# Varying an antibody Fv against FlhD

The target is the flagellar transcriptional regulator FlhD from Betaproteobacteria.

Target sequence (residues named without a prefix): MQANELTMEIKELNLTYLMLAQQMVRADKDMAIFRLGISKDIAEILGVLTPGQILKLSNSNMMLCRIRFDDSLVLGMLANYGKEKTMVQSHAAILLAGQPVEEIS

Starting Fv (heavy chain H:, light chain L:, each numbered sequentially): VH: QVQLVQSGAEVKKPGSSVKVSCKASGYTSKYQLISWVRQAPGQGLEYLGIIFTTFNFPNYNEKFKGRVTITADKSTSTAYMELSSLRSEDTAVYYCARSVFSLESVTDGEHVWGQGTMVTVSS VL: DVVMTQSPLSLPVTLGQPASISCRSSQSLVDILGDIDLYWFQQRPGQSPRRLIYEASNRSSGVPDRFSGSGSGTDFTLKISRVEAEDVGVYYCMQSKVLNETFGQGTKLEIK

Predicted structure:
């Protein structure tokens, strides 16, 4: 019972992942390669898969996406979250949004 | 049985747009594909595009890209196809077709077609 | 685009006799998963199309077993073992291996 439920959740996650990945590749292939951590060859395959092919690929007991905590780029970003870089980025976003506002914080 | 009910026939002038609806009656599913196909009088079938309704992410036949918009409204179980910049050669019966898929099964799901919507483009 | 070519375009058949329709694609329809993305549709006079065969050889639900599909690569065949009066109509093959899905020209089956 629980094994069937987990298998179903894996397949749903695979479907959601592949659909999103395809849209990312179609919008900006180079950004998709960077954000997904995939090769150029895989990005090109993803971009041309039909909905039926995505459904078939999703139908697996294996997770198609992987955790990237072992990726040095991702680890670098995680190590910096919550730091003052976030505050600087927030101030830049306020300035780009329009008229300058006195420093909020 | 699922039935697909399409909106009624339309007569349009060149340069205008048409929006055809396709509503599933009775049964709905989380995962379904809605495709749009047209058939000019006395001619064969031509795909316009397909949408995975859960994600509202369409794929278009490149011949029609820029003129066709395919969307879905999950809350009403209705898909839409809008064709803009109409020409006389766009006169055709427009069909929707639906495939329902289960992630638990690799076999074919239910596949049904709507009744068709005649779109006539004349000056 | 993948070009789908049907033969014959017109097929008169005597009731109770077999019928065979050929479809050829301009490229292999075997996808990355090893499945054959070839489909057959029937359109009876005045009706919407319905799918007969999916993935080259599998009958859709409710399709009589007198219909069968075969083939791989680029050459495909739809067979009707014994033609019945209700089989009159136009038959289309279609590929869905490549995103710009395409149909064959259609084969009109008529009772002689």
């Amino acid at each position: 019972m629980q094994a069937n439920e987990l298998t179903m959740e894996i397949k749903e996650l695979n479907l959601t992942y592949l659909m999103l990945a395809q849209q990312m590749v179609r919008a900006d292939k180079d950004m998709a390669i960077f954000r997904l951590g995939i090769s150029k060859d895989i990005a090109e395959i993803l971009g041309v898969l039909t909905p039926g092919q995505i459904l078939k690929l999703s139908n697996s007991n294996m997770m198609l996406c992987r955790i990237r905590f072992d990726d040095s780029l991702v680890l670098g970003m995680l190590a910096n979250y919550g730091k003052e870089k976030t505050m600087v980025q927030s101030h830049a976003a306020i300035l780009l949004a329009g008229q300058p506002v006195e420093e909020i914080s | 049985q699922v039935q697909l009910v399409q909106s009624g026939a339309e007569v349009k002038k060149p340069g205008s747009s048409v929006k055809v609806s396709c509503k599933a009656s009775g049964y709905t599913s989380k995962y379904q594909l809605i495709s749009w196909v047209r058939q000019a009088p006395g001619q064969g079938l031509e795909y316009l595009g397909i949408i995975f309704t859960t994600f509202n992410f369409p794929n278009y036949n490149e011949k029609f890209k820029g003129r066709v918009t395919i969307t879905a409204d999950k809350s009403t179980s209705t898909a839409y196809m809008e064709l803009s910049s109409l020409r006389s050669e766009d006169t055709a019966v427009y069909y929707c077709a639906r495939s329902v898929f289960s992630l638990e099964s690799v076999t074919d799901g239910e596949h049904v077609w709507g009744q068709g919507t005649m779109v006539t483009v004349s000056s | 685009d993948v070009v789908m070519t049907q033969s014959p375009l017109s097929l008169p058949v005597t009731l109770g006799q077999p019928a065979s329709i050929s479809c050829r694609s301009s490229q292999s329809l075997v996808d990355i998963l090893g499945d054959i993305d070839l489909y057959w549709f029937q359109q009876r006079p005045g009706q919407s199309p319905r799918r007969l065969i999916y993935e080259a050889s599998n009958r859709s639900s409710g399709v009589p077993d007198r219909f069968s599909g075969s083939g791989s690569g680029t050459d495909f065949t739809l067979k009707i073992s014994r033609v019945e009066a209700e089989d009159v109509g136009v038959y289309y093959c279609m590929q869905s291996k490549v995103l710009n899905e395409t149909f064959g020209q259609g084969t009109k089956l008529e009772i002689k």

All structures and binding effects here are predictions from computer-modelled interfaces, not measurements.

## Round 1: H:L103F/H:V106G

The H:L103F/H:V106G variant is predicted to perform better against FlhD than the starting design, our first reference. In CDR-H3, H:L103 lies against M8, K11, E12 and L15, with a backbone hydrogen bond to K11. Phenylalanine keeps M8 and K11 but trades the rest for S58 and N59, while position H:106 only grazes N59 either way.

Nearby, H:F101 gains K56 and N59, and L:D35 loses its packing against K56. The loop may be settling into a better fit, though neither mutation can be credited alone. Both enter the reference.

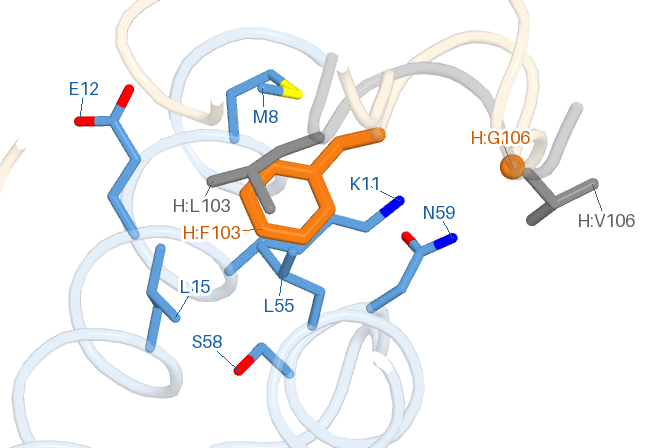
H:L103F/H:V106G, with old side chains in gray, new ones in orange, and target residues including M8, K11, S58 and N59 in blue. In every panel, a dashed line is a polar contact in that particular model; the text goes by what most predictions agree on, which may be fewer bonds.

## Round 2: H:D108F

H:D108F appears beneficial to predicted binding. The CDR-H3 aspartate has no stable contact with the target, whereas phenylalanine reaches G52, L55 and K56. A ring can cover the flat surface left by a glycine as well as the hydrocarbon parts of leucine and lysine. That burial probably outweighs the loss of a salt bridge between L:D31 and K56. The mutation is carried forward.

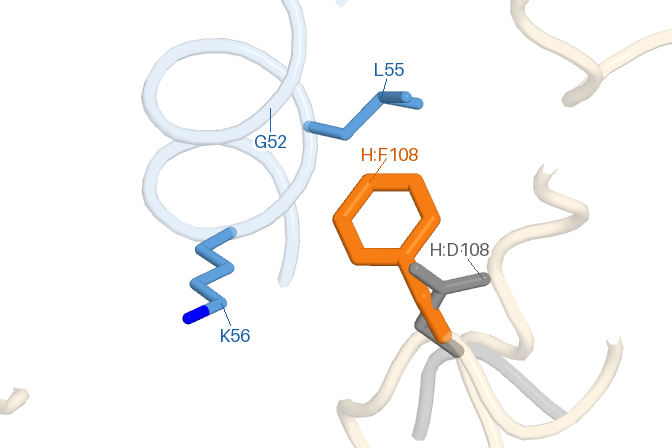
H:D108F beside target residues G52, L55 and K56.

## Round 3: H:F57N

With H:F57N, the modelled hold on the target is neither tighter nor looser. The CDR-H2 phenylalanine rests against M19 and Q23, and the smaller asparagine keeps only M19. This suggests that an aromatic ring adds little here. The reference is unchanged.

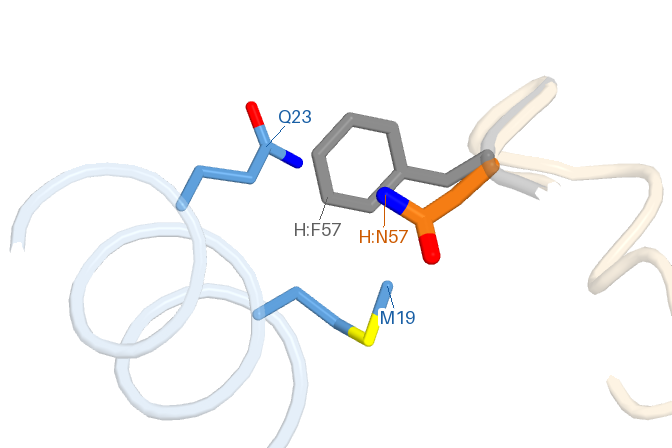
H:F57N beside target residues M19 and Q23.

## Round 4: L:L33Y

Under L:L33Y, predicted affinity goes down. Both side chains at this CDR-L1 position touch K56 and L57. Around them, L:D31 gains a salt bridge to K56 and L:D37 loses its hydrogen bond to Q53. The bulkier tyrosine may fit the loop less comfortably, but the contacts give no clear cause. Leucine stays.

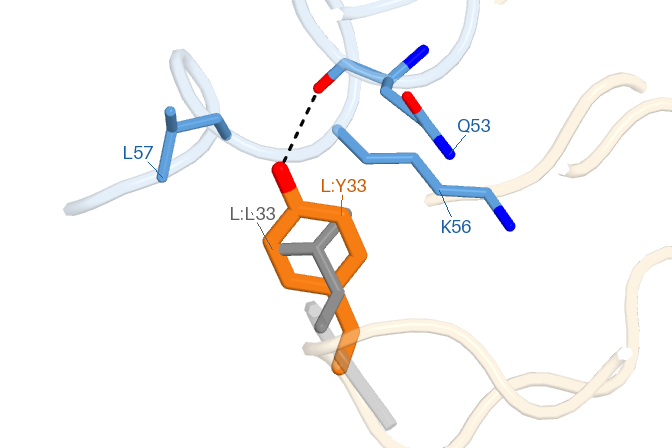
L:L33Y with target residues Q53, K56 and L57.

## Round 5: H:F57Q/L:V98T

The H:F57Q/L:V98T variant is computed to outperform the reference. Glutamine in CDR-H2 meets M19 and Q23 just as phenylalanine does, and threonine in CDR-L3 brushes T50 as lightly as valine.

These unchanged contacts do not explain the gain. Both mutations add polarity, which may suit partly exposed positions, but their effects cannot be separated. The pair joins the reference.

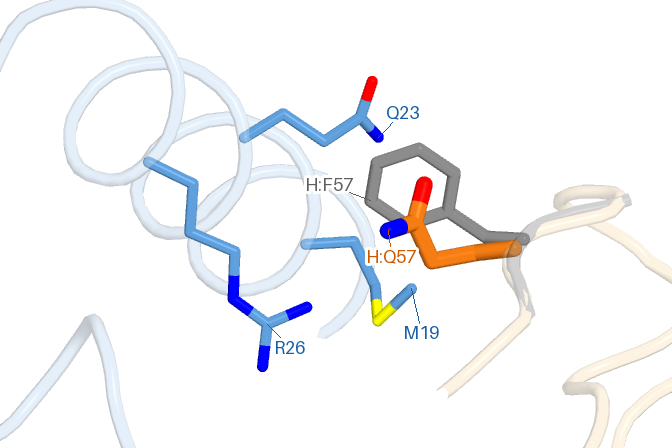
H:F57Q with target residues M19, Q23 and R26.

## Round 6: L:L99I

L:L99I appears inconsequential for modelled binding. Leucine and isoleucine both sit against V48 and T50, so this CDR-L3 site seems to tolerate different branching when size and hydrophobicity are preserved. The reference keeps leucine.

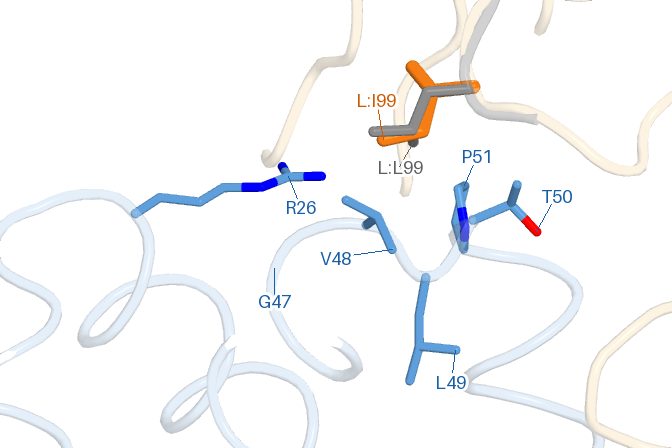
L:L99I near target residues including V48, T50 and P51.

## Round 7: H:Q57N/H:F108D

H:Q57N/H:F108D loosens the predicted hold on FlhD. Shortening H:Q57 retains M19 but gives up Q23, and restoring aspartate at H:108 uncovers G52, L55 and K56. Elsewhere, H:Y31 loses M8 and L:D37 gains a salt bridge to K56.

Rounds 2 and 3 point to the missing H:F108 ring as the likelier cause, although asparagine has not been compared with glutamine on its own. Neither mutation is kept.

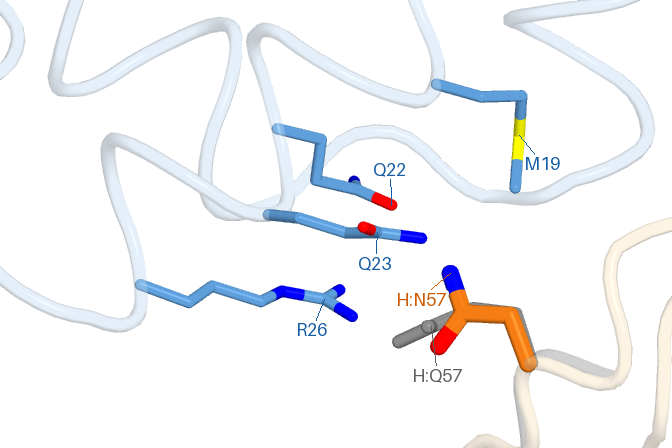
H:Q57N with target residues M19, Q22, Q23 and R26.

## Round 8: L:D37N

Under L:D37N, computed affinity holds steady. The CDR-L1 aspartate forms a hydrogen bond to Q53, while asparagine has no lasting target contact. Both bond and charge seem dispensable, which also makes the loss of that bond an unlikely explanation for round 4. The reference stands.

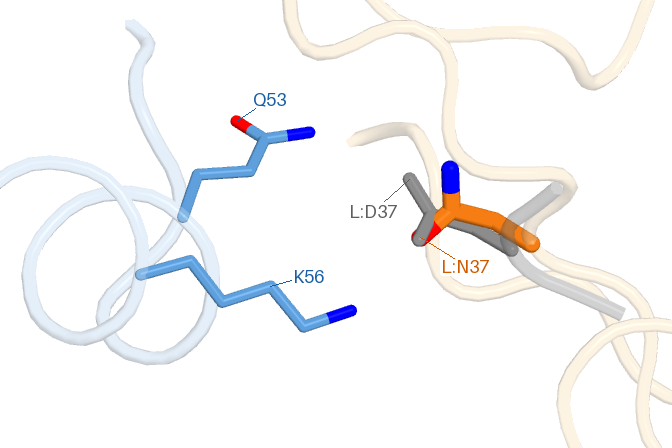
L:D37N beside target residues Q53 and K56.

## Round 9: H:G106I

Against the target, the H:G106I variant is expected to perform worse than the reference. Glycine only skims K56 and N59, and isoleucine only N59, so the main changes lie elsewhere. H:F103 picks up E12 and L15, and L:D37 forms a salt bridge with K56. Meanwhile H:Y31 loses M8, L55 and its hydrogen bond to E12.

Glycine may allow a CDR-H3 shape that β-branched residues resist, an idea consistent with the removal of valine in round 1. Glycine is retained.

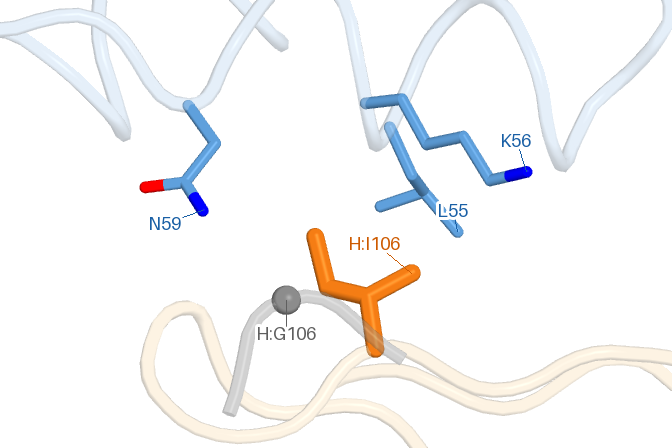
H:G106I near target residues L55, K56 and N59, with the old binder superimposed on the new pose.

## Round 10: H:F103Y/L:D31N

H:F103Y/L:D31N appears to make little difference to predicted binding. Tyrosine preserves the ring's contacts with M8, K11, S58 and N59 and the backbone hydrogen bond to N59, and it adds a hydrogen bond to S58. In CDR-L1, position L:31 remains at the fringe of Q53, while H:F108 loses contact with K56.

A new hydrogen bond need not bring a net gain, since its partners must give up bonds to water. Neither mutation is adopted.

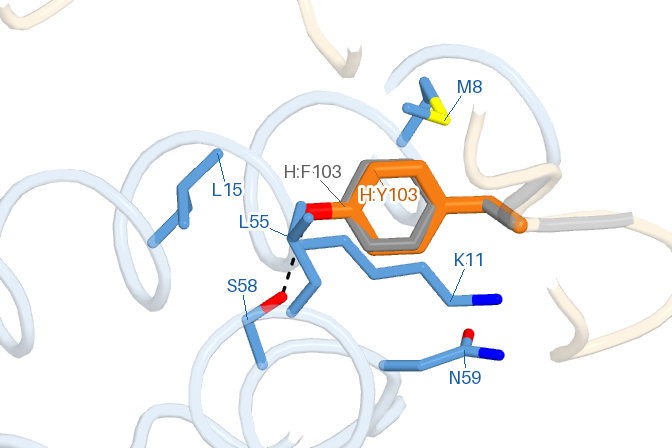
H:F103Y among target residues including M8, K11, S58 and N59.

## Round 11: H:F52L/L:D35L

With H:F52L/L:D35L, the modelled grip on the target is looser. H:F52 in CDR-H2 spans L15, M19, P51 and L55, of which leucine reaches only M19. In CDR-L1, replacing L:D35 with leucine turns a salt bridge to K56 into simple packing.

Either the reduced hydrophobic coverage or the lost charge pair could be responsible, and both may contribute. The reference keeps its residues.

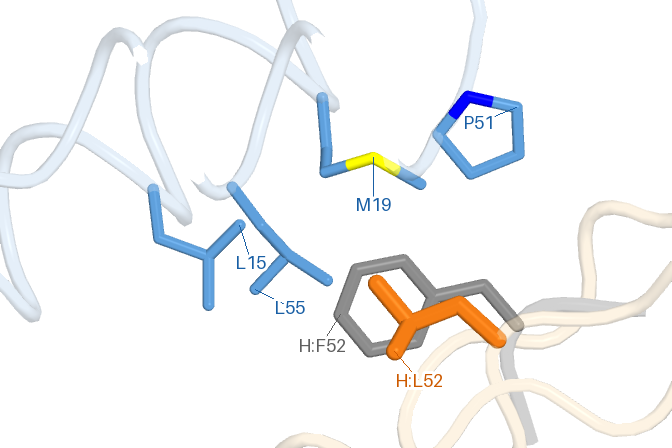
H:F52L with target residues L15, M19, P51 and L55.

## Round 12: H:F101K

Under H:F101K, predicted affinity drops sharply. The CDR-H3 phenylalanine lies against L55, K56 and N59, but lysine finds no stable partner. H:Y31 also loses M8, L55 and its hydrogen bond to E12. New contacts from H:F103 to E12 and L15, and a salt bridge from L:D31 to K56, evidently do not compensate.

The likely cost is twofold: a well-packed ring is removed, and a positive charge is placed near K56. Phenylalanine stays.

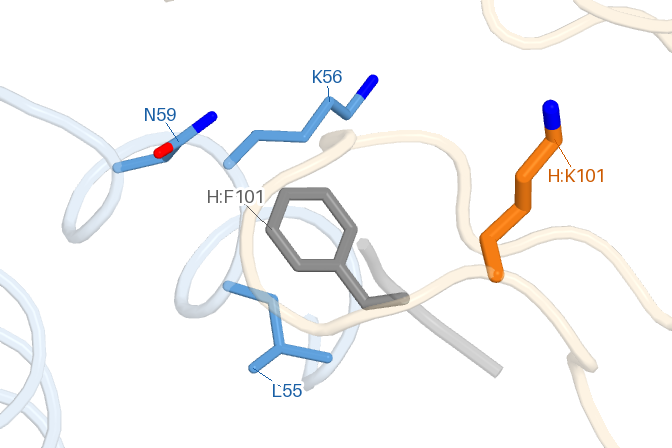
H:F101K beside target residues L55, K56 and N59.

## Round 13: H:L33E

The H:L33E variant is predicted to perform far worse than the reference. This CDR-H1 leucine touches P51 and L55. Glutamate keeps P51 and forms a hydrogen bond to the G52 backbone, but loses L55. In addition, H:I50 parts from P51 and H:F108 from K56, while H:Q57 gains a hydrogen bond to Q22.

Burying a carboxylate in these nonpolar surroundings probably costs much more than the new bonds return. The mutation is dropped.

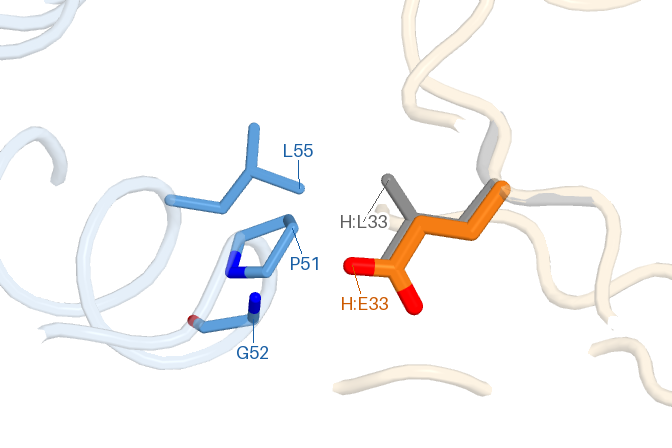
H:L33E with target residues P51, G52 and L55.

## Round 14: L:L99W

L:L99W appears detrimental to computed binding. Leucine in CDR-L3 fits against V48 and T50, whereas tryptophan makes only glancing contact with T50, and H:I50 loses P51. Since isoleucine is tolerated here, the indole is probably too large for the site. The reference remains as it is.

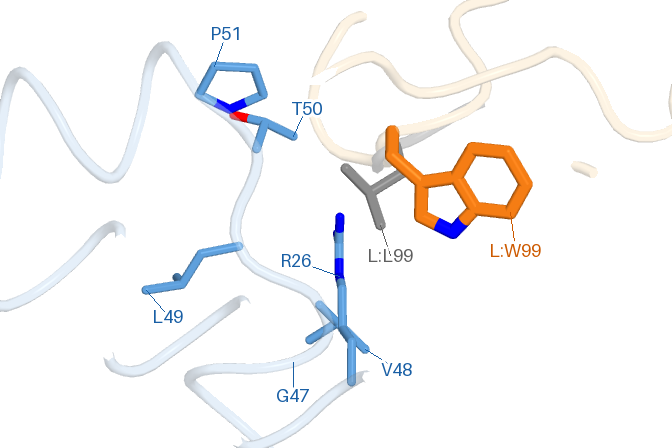
L:L99W near target residues including V48, T50 and P51.

## Round 15: H:F103Y/L:D37E

H:F103Y/L:D37E leaves the predicted hold on the target about the same. Tyrosine again keeps the contacts of phenylalanine and adds a hydrogen bond to S58. The longer acid at L:37 exchanges a hydrogen bond to Q53 for a salt bridge to K56.

That lysine already pairs with L:D35 and L:E55, so another acid may have little to add. Neither mutation is carried forward.

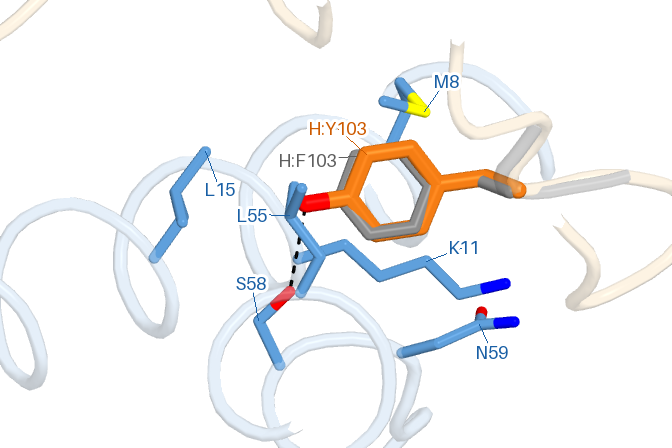
H:F103Y with target residues M8, K11, L15, L55, S58 and N59.

## The best design and what FlhD favors

The best design is the reference set in round 5, carrying H:F57Q/H:L103F/H:V106G/H:D108F/L:V98T. It is predicted to bind far better than the start, and its interface is modelled with confidence.

Final Fv: VH: QVQLVQSGAEVKKPGSSVKVSCKASGYTSKYQLISWVRQAPGQGLEYLGIIFTTFNQPNYNEKFKGRVTITADKSTSTAYMELSSLRSEDTAVYYCARSVFSFESGTFGEHVWGQGTMVTVSS VL: DVVMTQSPLSLPVTLGQPASISCRSSQSLVDILGDIDLYWFQQRPGQSPRRLIYEASNRSSGVPDRFSGSGSGTDFTLKISRVEAEDVGVYYCMQSKTLNETFGQGTKLEIK

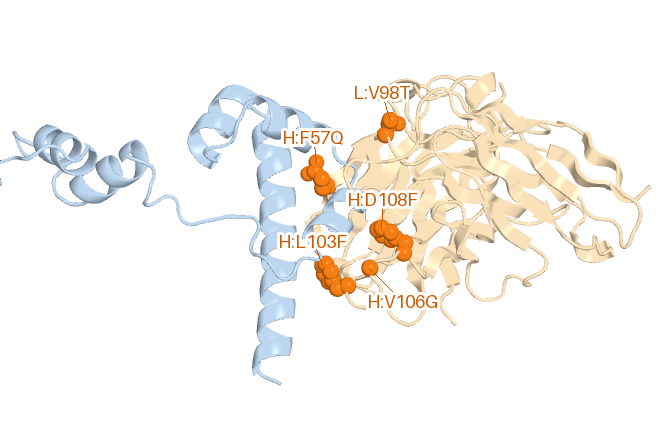
The final complex, with the target in pale blue, the binder in pale orange, and side chains that differ from the start as orange spheres.

Above all, the predictions favor hydrophobic coverage of the helical surface around L15, M19, P51, G52 and L55. The clearest cases are phenylalanine at H:101 and H:108 and leucine at H:33, where the charged alternatives all fare worse. H:F52 probably belongs with them, though it is changed only in a pair. H:Y31, H:I50 and H:F55 extend this surface in the model but are untested.

Nearby, shape seems to matter. Either phenylalanine or tyrosine serves at H:103, and glycine is favored over isoleucine at H:106. Medium aliphatic side chains suit the light chain's contacts, with leucine at L:33 and leucine or isoleucine at L:99.

Polar residues complete the modelled interface. L:D35 and L:E55 pair with K56, H:K30 pairs with E12, H:57 accepts an amide, and L:37 tolerates conservative changes. Extra hydrogen bonds and salt bridges bring no evident gain in these variants.

The predictions argue against putting charge into the hydrophobic center, large aromatics at L:33 or L:99, or a bulky branched residue at H:106.